# Side-chain replacements in a minibinder against an AMMECR1 domain-containing protein

The target was a bacterial AMMECR1 domain-containing protein.

Target sequence: MPFTITPVEQKALLKDARETIAAKLEGRKPRYERSPELAKAVASGGSALAVPCGAFVTLHLGKNLRGCIGRMSAGLPLEETVRTMAIEAAFGDPRFPSLSSDEFPRCSIEISALSPMELCPDPYSIKVGVHGLYLIYRGRAGVLLPQVPVEQGWNQQEYLDYICIKAGLPPKSYEAPGAELFTFTAVVFGE

Starting binder sequence: MVVILRVFLKSQEKFIEFLDFILDYLPDAKISVHQTDRRKGGLPEYFLIVSSKNENILSFFKDIEKALKGSKEASVEILKATDDEEAGEYIIL

Here is the predicted structure of the unmutated complex.
Amino acid sequence: MPFTITPVEQKALLKDARETIAAKLEGRKPRYERSPELAKAVASGGSALAVPCGAFVTLHLGKNLRGCIGRMSAGLPLEETVRTMAIEAAFGDPRFPSLSSDEFPRCSIEISALSPMELCPDPYSIKVGVHGLYLIYRGRAGVLLPQVPVEQGWNQQEYLDYICIKAGLPPKSYEAPGAELFTFTAVVFGE
Amino acid sequence: MVVILRVFLKSQEKFIEFLDFILDYLPDAKISVHQTDRRKGGLPEYFLIVSSKNENILSFFKDIEKALKGSKEASVEILKATDDEEAGEYIIL
Repeated sequence: MPFTITPVEQKALLKDARETIAAKLEGRKPRYERSPELAKAVASGGSALAVPCGAFVTLHLGKNLRGCIGRMSAGLPLEETVRTMAIEAAFGDPRFPSLSSDEFPRCSIEISALSPMELCPDPYSIKVGVHGLYLIYRGRAGVLLPQVPVEQGWNQQEYLDYICIKAGLPPKSYEAPGAELFTFTAVVFGE
Repeated sequence: MVVILRVFLKSQEKFIEFLDFILDYLPDAKISVHQTDRRKGGLPEYFLIVSSKNENILSFFKDIEKALKGSKEASVEILKATDDEEAGEYIIL
């Protein structure tokens, strides 16, 4: 079943991310805008914003990555996950200094909202361009989003090789007893 | 506790050995891994998010950081240590 987020919902999530970061830079409390229709849908559980969902927030400064932090689902609504990950991508990504007020107007925001994880008992059933991968084995974990193998030009075997590398695991670890390979899909949208 | 590390090691094999070493000492640990395209002195850069309930997690990594200070073969740097359990679920991408 396709995981969908309407254009109105996508715009609201992008505005939430931008407001959350702006509020932190300005030392104030964030204020999240909702139309009466969207607020009602969220309150009734009829909006994707209320669905428990993992997400990644990506910041670019021009064409360059400026931060990208996310999490898999832990029962928190998508809107809450996006707000939290926006803070982490902007201020908590260890690859970069905390985002500055000078940088922020030049940043663009992208959100990847993740479908629920599904255990994948046959690693060779995964589909490049459809599935993201989450591999857990012996206390180690790695994630690759669905767009990554397409961007890299990887075939299925290369994708499987790289999820092991990403997780810091030996080749073919997804075949080992006790390994858990999950698949998911993503809805990706940006400013 | 959650500890975030920047690690430079000369190869994927050495990195896997390092992860094994961590898990030998902290068998309950959960480790999230991210390798960047950046290098320091020719060494690949890795970030680790390590969560464990072992009360010695921070002293363990402080000892490693100190032991490797000045080494040209490896580097481990503690970037953050926090009791916020949610930080252990964050993924660098």

All structures and outcomes described here were computed, and remain plausible predictions untested by experiment.

## E89D

The predicted outcome of E89D for target engagement was a loss. In binder helix 3, glutamate had rested against target R71, and the shorter aspartate formed a salt bridge with it. Binder V33 also gained a backbone hydrogen bond to target A141. These contacts did not explain the loss, and the starting sequence remained the working design.

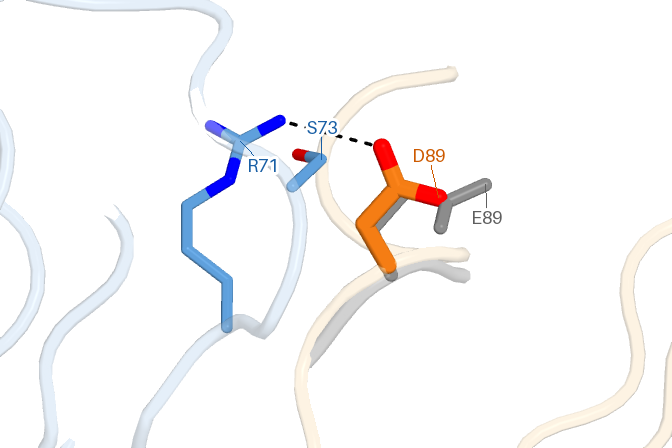
E89D beside target R71 and S73, with the old side chain gray, the new one orange and target residues blue. These views use one predicted model apiece and draw its polar contacts as dashes; the text counts only contacts that most of the models share.

## A87K

The A87K variant gained predicted affinity and became the working design. Alanine, in helix 3, had made no stable target contact, whereas lysine reached target E88 to form a salt bridge. Binder Y90 also settled against target R71. The added charge pair probably accounted for the gain.

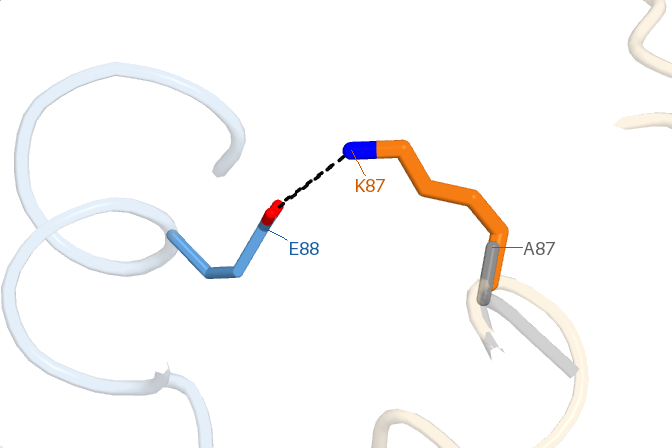
A87K with target E88.

## I31M/V33A/F47S

The strand replacements I31M/V33A/F47S greatly weakened modelled binding and were discarded. M31 kept the backbone hydrogen bonds to target G139 and A141, but A33 lost valine's contact with target A167. S47 only grazed target P94 and R95, against which phenylalanine had packed. Removing that ring was a plausible cause, although its effect was not isolated.

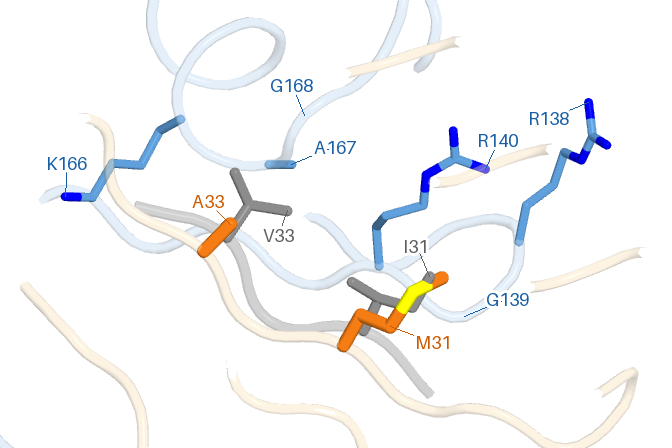
I31M and V33A near target R138–R140 and K166–G168.

## L19H/F47Y/E89S

Once L19H/F47Y/E89S was made, the binder was expected to grip the target far more loosely than the working design, which was retained. In helix 1, H19 hydrogen-bonded to target R140 but lost leucine's contact with target G168. Y47 still lay against target P94 and R95, and S89 replaced packing against target R71 with a hydrogen bond. The new polar contacts may have compensated poorly for lost packing.

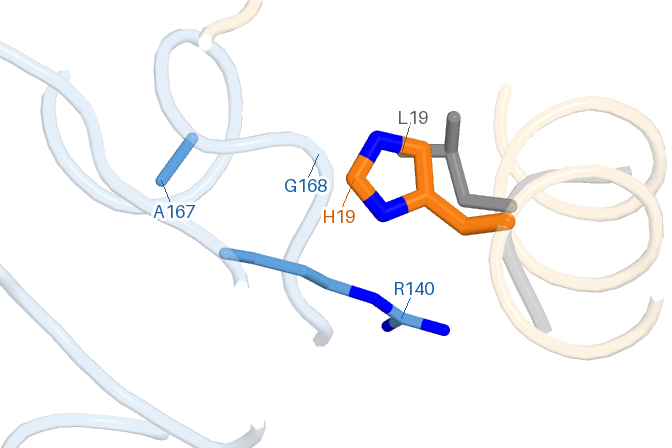
L19H with target R140, A167 and G168.

## L23Q/F47W/I91T

For L23Q/F47W/I91T, the computed outcome was a large loss of engagement, and the set was dropped. Q23, in helix 1, exchanged packing against target R140 for hydrogen bonds to it and the R138 backbone. W47 stayed against target P94 and R95. In the binder's C-terminal tail, T91 kept its contacts with target F56 and G70 but lost M72 and V143. A small polar side chain probably suited this hydrophobic patch poorly, though the other replacements may have contributed.

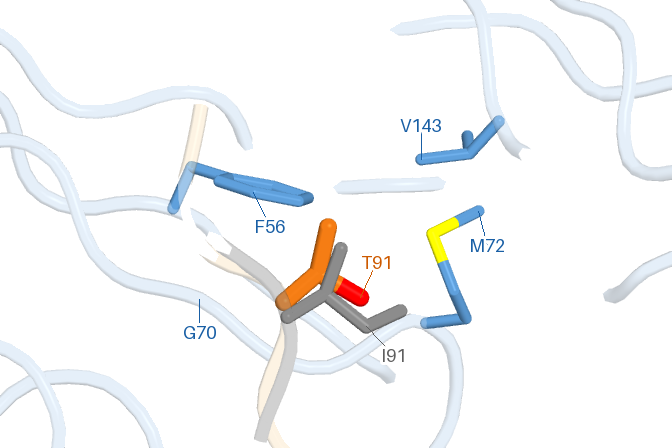
I91T among target F56, G70, M72 and V143.

## F47Y/E89D/I91V

The F47Y/E89D/I91V variant lost predicted affinity and was not kept. Y47 preserved the ring's contacts, and D89 again paired with target R71. V91, a carbon smaller than isoleucine, reached target F56 and V143 but no longer M72. Because E89D had been unfavorable alone, the loss could not be assigned to either of the other replacements.

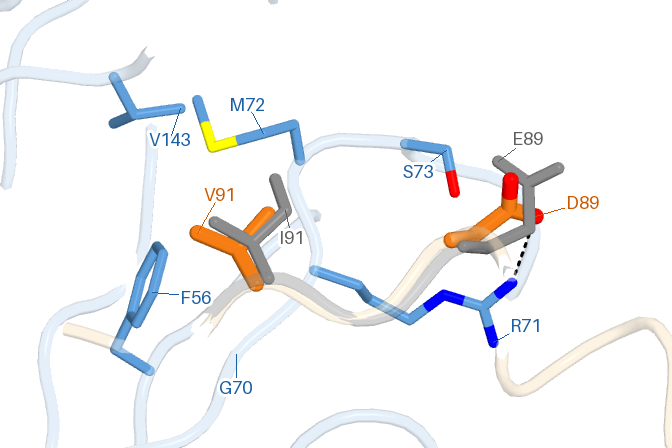
I91V and E89D with target F56, G70–S73 and V143.

## Q12D/V33S/H34A

The helix 1 and strand 2 replacements Q12D/V33S/H34A left modelled binding about as it was and were not adopted. D12 lost glutamine's glancing contacts with target I165 and G168, and S33 no longer packed against target A167. A34 gave up histidine's hydrogen bonds to target R95 and K166. These interactions apparently contributed little on balance.

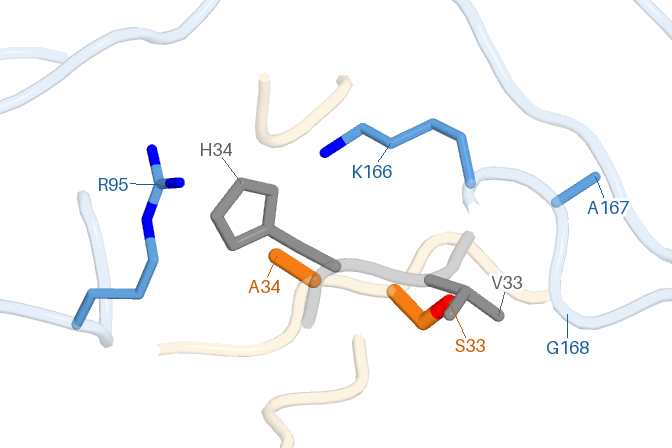
H34A and V33S near target R95 and K166–G168.

## R38K/Y90W/I92M

With R38K/Y90W/I92M in place, the predicted grip was much looser than that of the working design, which stood. Loop residue K38 lost arginine's hydrogen bond to the target R95 backbone. In the tail, W90 retained target M85 and E88 but lost I69 and R71, while M92 matched isoleucine's packing against target I69, P94 and R95. Either the missing hydrogen bond or a poor fit of the larger ring could have been responsible.

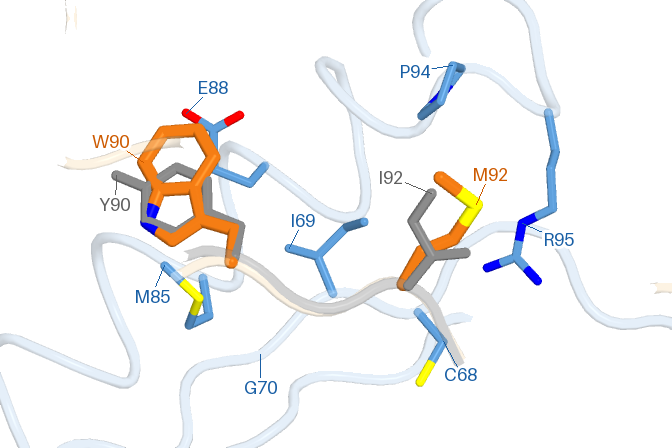
Y90W and I92M with target I69, M85, E88, P94 and R95.

## Q12V/F47Y/Y90N

The modelled result of Q12V/F47Y/Y90N was a loss of engagement, so the variant was set aside. V12 made no lasting target contact, and Y47 packed as before. N90 touched target I69 and hydrogen-bonded to R71 and E88, but no longer covered M85. This suggested that tyrosine's broad surface was worth more there than added hydrogen bonds.

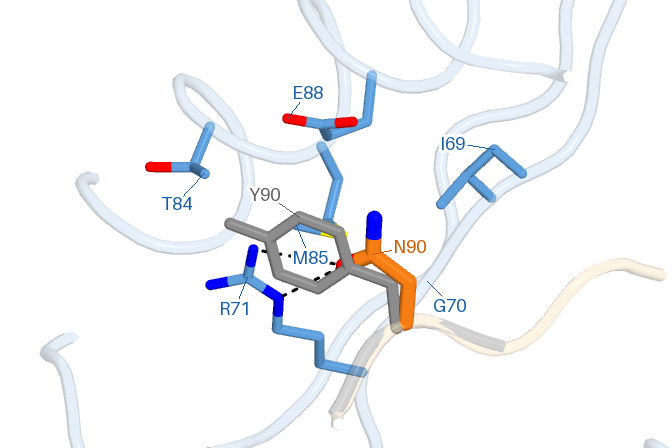
Y90N among target I69, R71, M85 and E88.

## R6H/V33S/K62E

The R6H/V33S/K62E variant gained computed affinity and became the working design. H6, in strand 1, lost a marginal contact with target P94, and S33 again left target A167. Position 62, in helix 2, had no stable target contact before or after. Binder Q12 gained a hydrogen bond to the target I165 backbone, but the contacts offered no clear explanation. Reduced positive charge may have helped against a site rich in arginine.

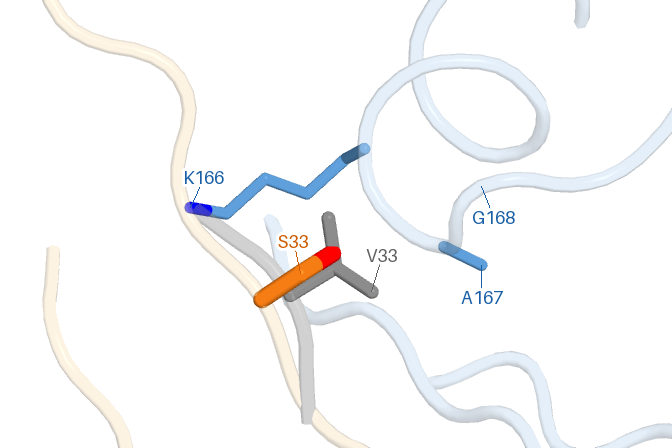
V33S beside target K166, A167 and G168.

## Q12F/L23G/L93M

The helix 1 and tail replacements Q12F/L23G/L93M strengthened predicted binding and were carried forward. F12 traded the hydrogen bond to target I165 for packing across I165, G168 and L169. M93 kept leucine's contacts with target F56, C68 and L145 and added V143 and L144, though its backbone bond to target R95 disappeared. G23 lost contact with target R140, while binder D20 and E89 gained salt bridges to target R138 and R71, respectively. Wider nonpolar contact at positions 12 and 93 probably helped, but neither was tested alone.

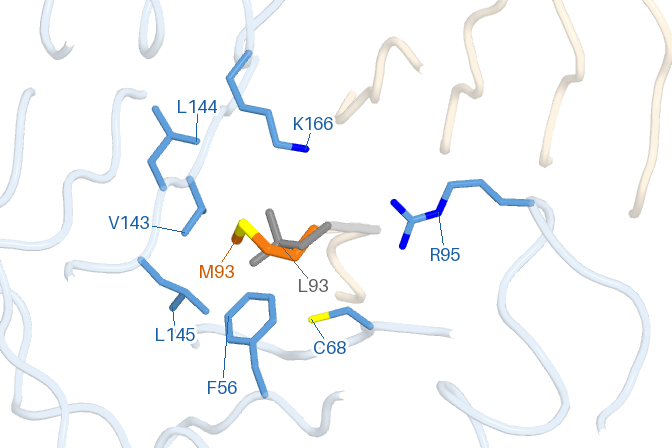
L93M among target F56, C68 and V143–L145.

## I4V/Y90S/I91K

After I4V/Y90S/I91K, the binder was expected to hold the target more loosely than the working design, and the set was rejected. V4, in strand 1, still met target P94. S90 hydrogen-bonded to target R71 but lost tyrosine's packing against I69, M85 and E88. K91 kept isoleucine's contacts and added target M72 and Y134. Losing the ring, or placing a charge among nonpolar residues, may have outweighed those additions.

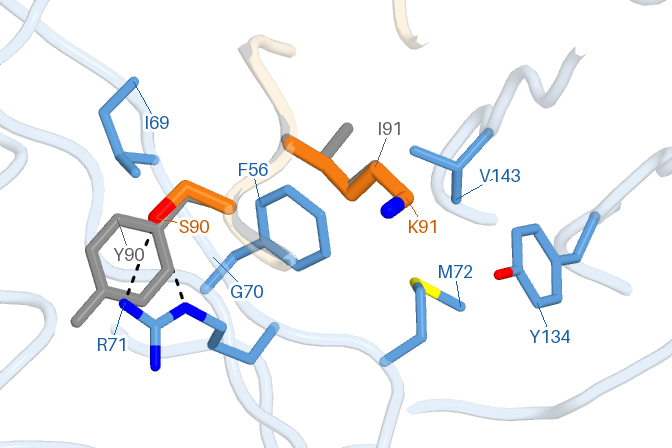
I91K and Y90S with target F56, I69–M72, Y134 and V143.

## E86P

The predicted outcome of E86P was essentially no change, and glutamate was retained. This helix 3 residue had only brushed target R71 in the working design, and proline made no persistent contact, so there was apparently little to lose.

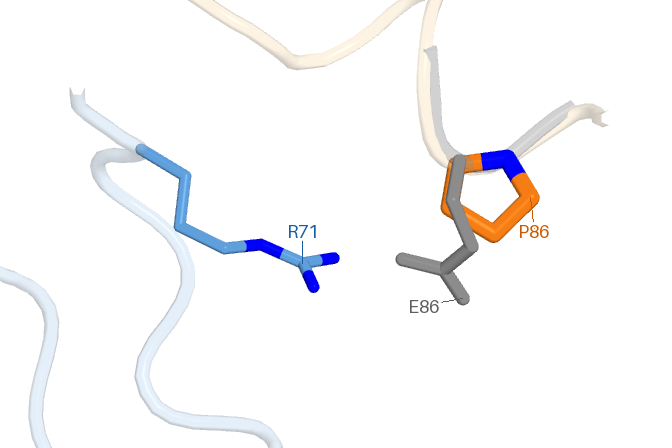
E86P near target R71.

## S33W/I91S/M93Y

The S33W/I91S/M93Y variant lost much predicted affinity and was discarded. W33 spread over target K166–G168, while binder F12 and L19 lost target G168, suggesting that tryptophan crowded helix 1. S91 kept target F56 and G70 but, like threonine, lost V143. Y93 gave up target L144, reached V148 and hydrogen-bonded to the L145 backbone. Crowding and poorer hydrophobic filling were both possible causes.

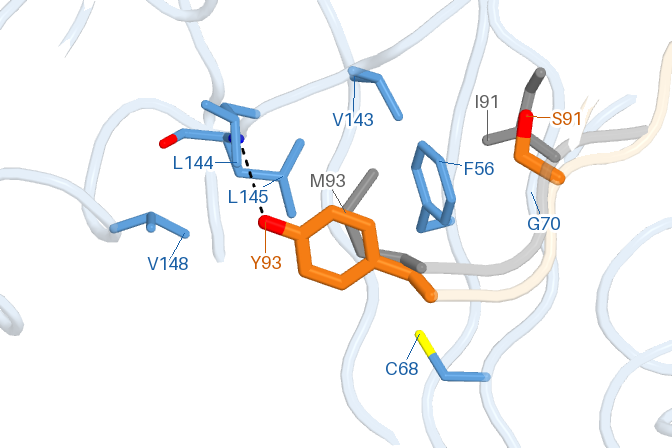
M93Y and I91S with target F56, C68, G70, V143–L145 and V148.

## A29H

The loop replacement A29H left computed binding about the same and was not kept. Alanine had skimmed target G139, and histidine only skimmed R138 and G139, consistent with a peripheral position.

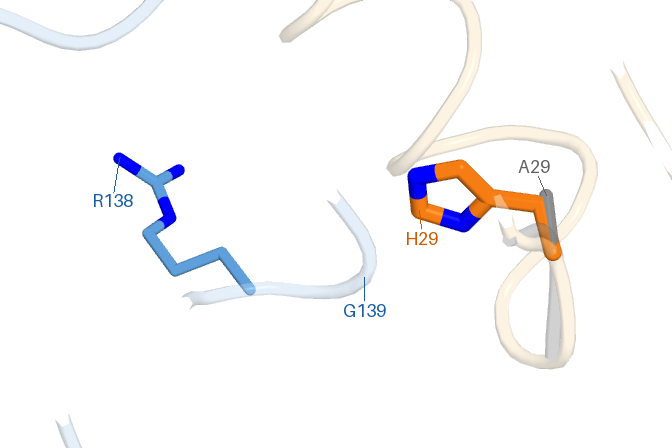
A29H beside target R138 and G139.

## K30R/I31T/E86I

Once K30R/I31T/E86I was made, the binder was predicted to grip about as tightly as the working design, which stayed unchanged. In strand 2, R30 remained marginal to target G139, and T31 preserved the backbone hydrogen bonds to target G139 and A141. I86 only grazed target R71. The tolerance at position 31 probably reflected its reliance on main-chain atoms.

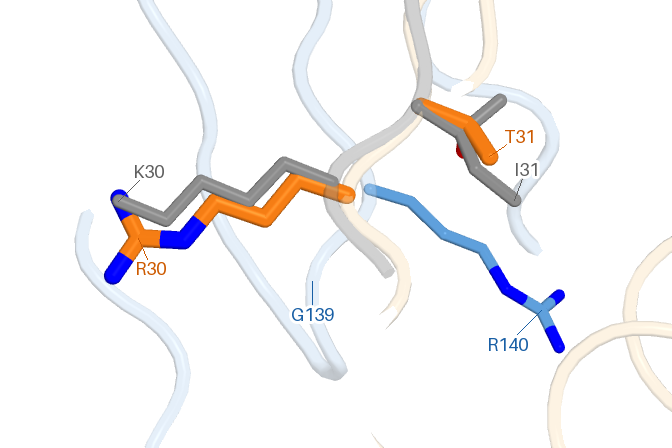
I31T and K30R near target G139 and R140.

## Final design and target preferences

The best design carried R6H/Q12F/L23G/V33S/K62E/A87K/L93M. It was predicted to bind far better than the starting design, with a confidently modelled interface.

Final binder sequence: MVVILHVFLKSFEKFIEFLDFIGDYLPDAKISSHQTDRRKGGLPEYFLIVSSKNENILSFFEDIEKALKGSKEASVEILKATDDEEKGEYIIM

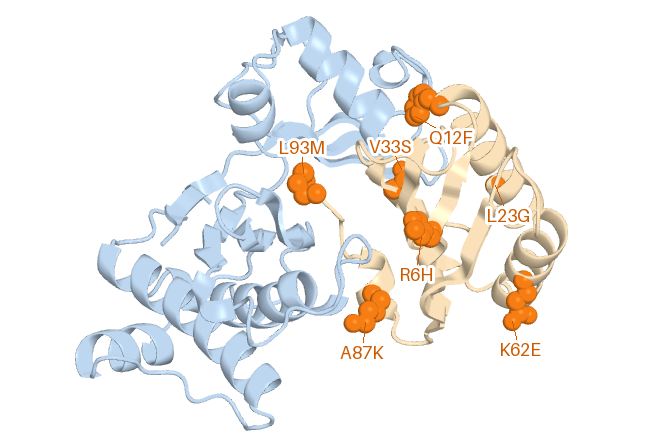
The final complex, with the target pale blue, the binder pale orange and side chains differing from the start as orange spheres.

The predictions favored a hydrophobic binder tail, bonded through its backbone to target C68 and G70. Its preferred side chains were Y90 against target I69 and M85, I91 against target F56 and V143, I92 against target I69 and P94, and flexible M93 against target V143–L145. Beyond the tail, they favored binder F47 over target P94 and R95, and nonpolar F12, I16 and L19 along target G168–P170. Backbone pairing at binder position 31 and complementary charges completed the interface: binder K87 with target E88, E89 with target R71, and D20 with target R138 and R140.

The predictions disfavored aspartate at binder position 89. They also disfavored variants that replaced F47 or Y90, put polar residues at 19 or 91, or combined bulky rings at 33 and 93, although these inferences came from grouped replacements. Exchanging packing for additional hydrogen bonds was generally unfavorable in the models.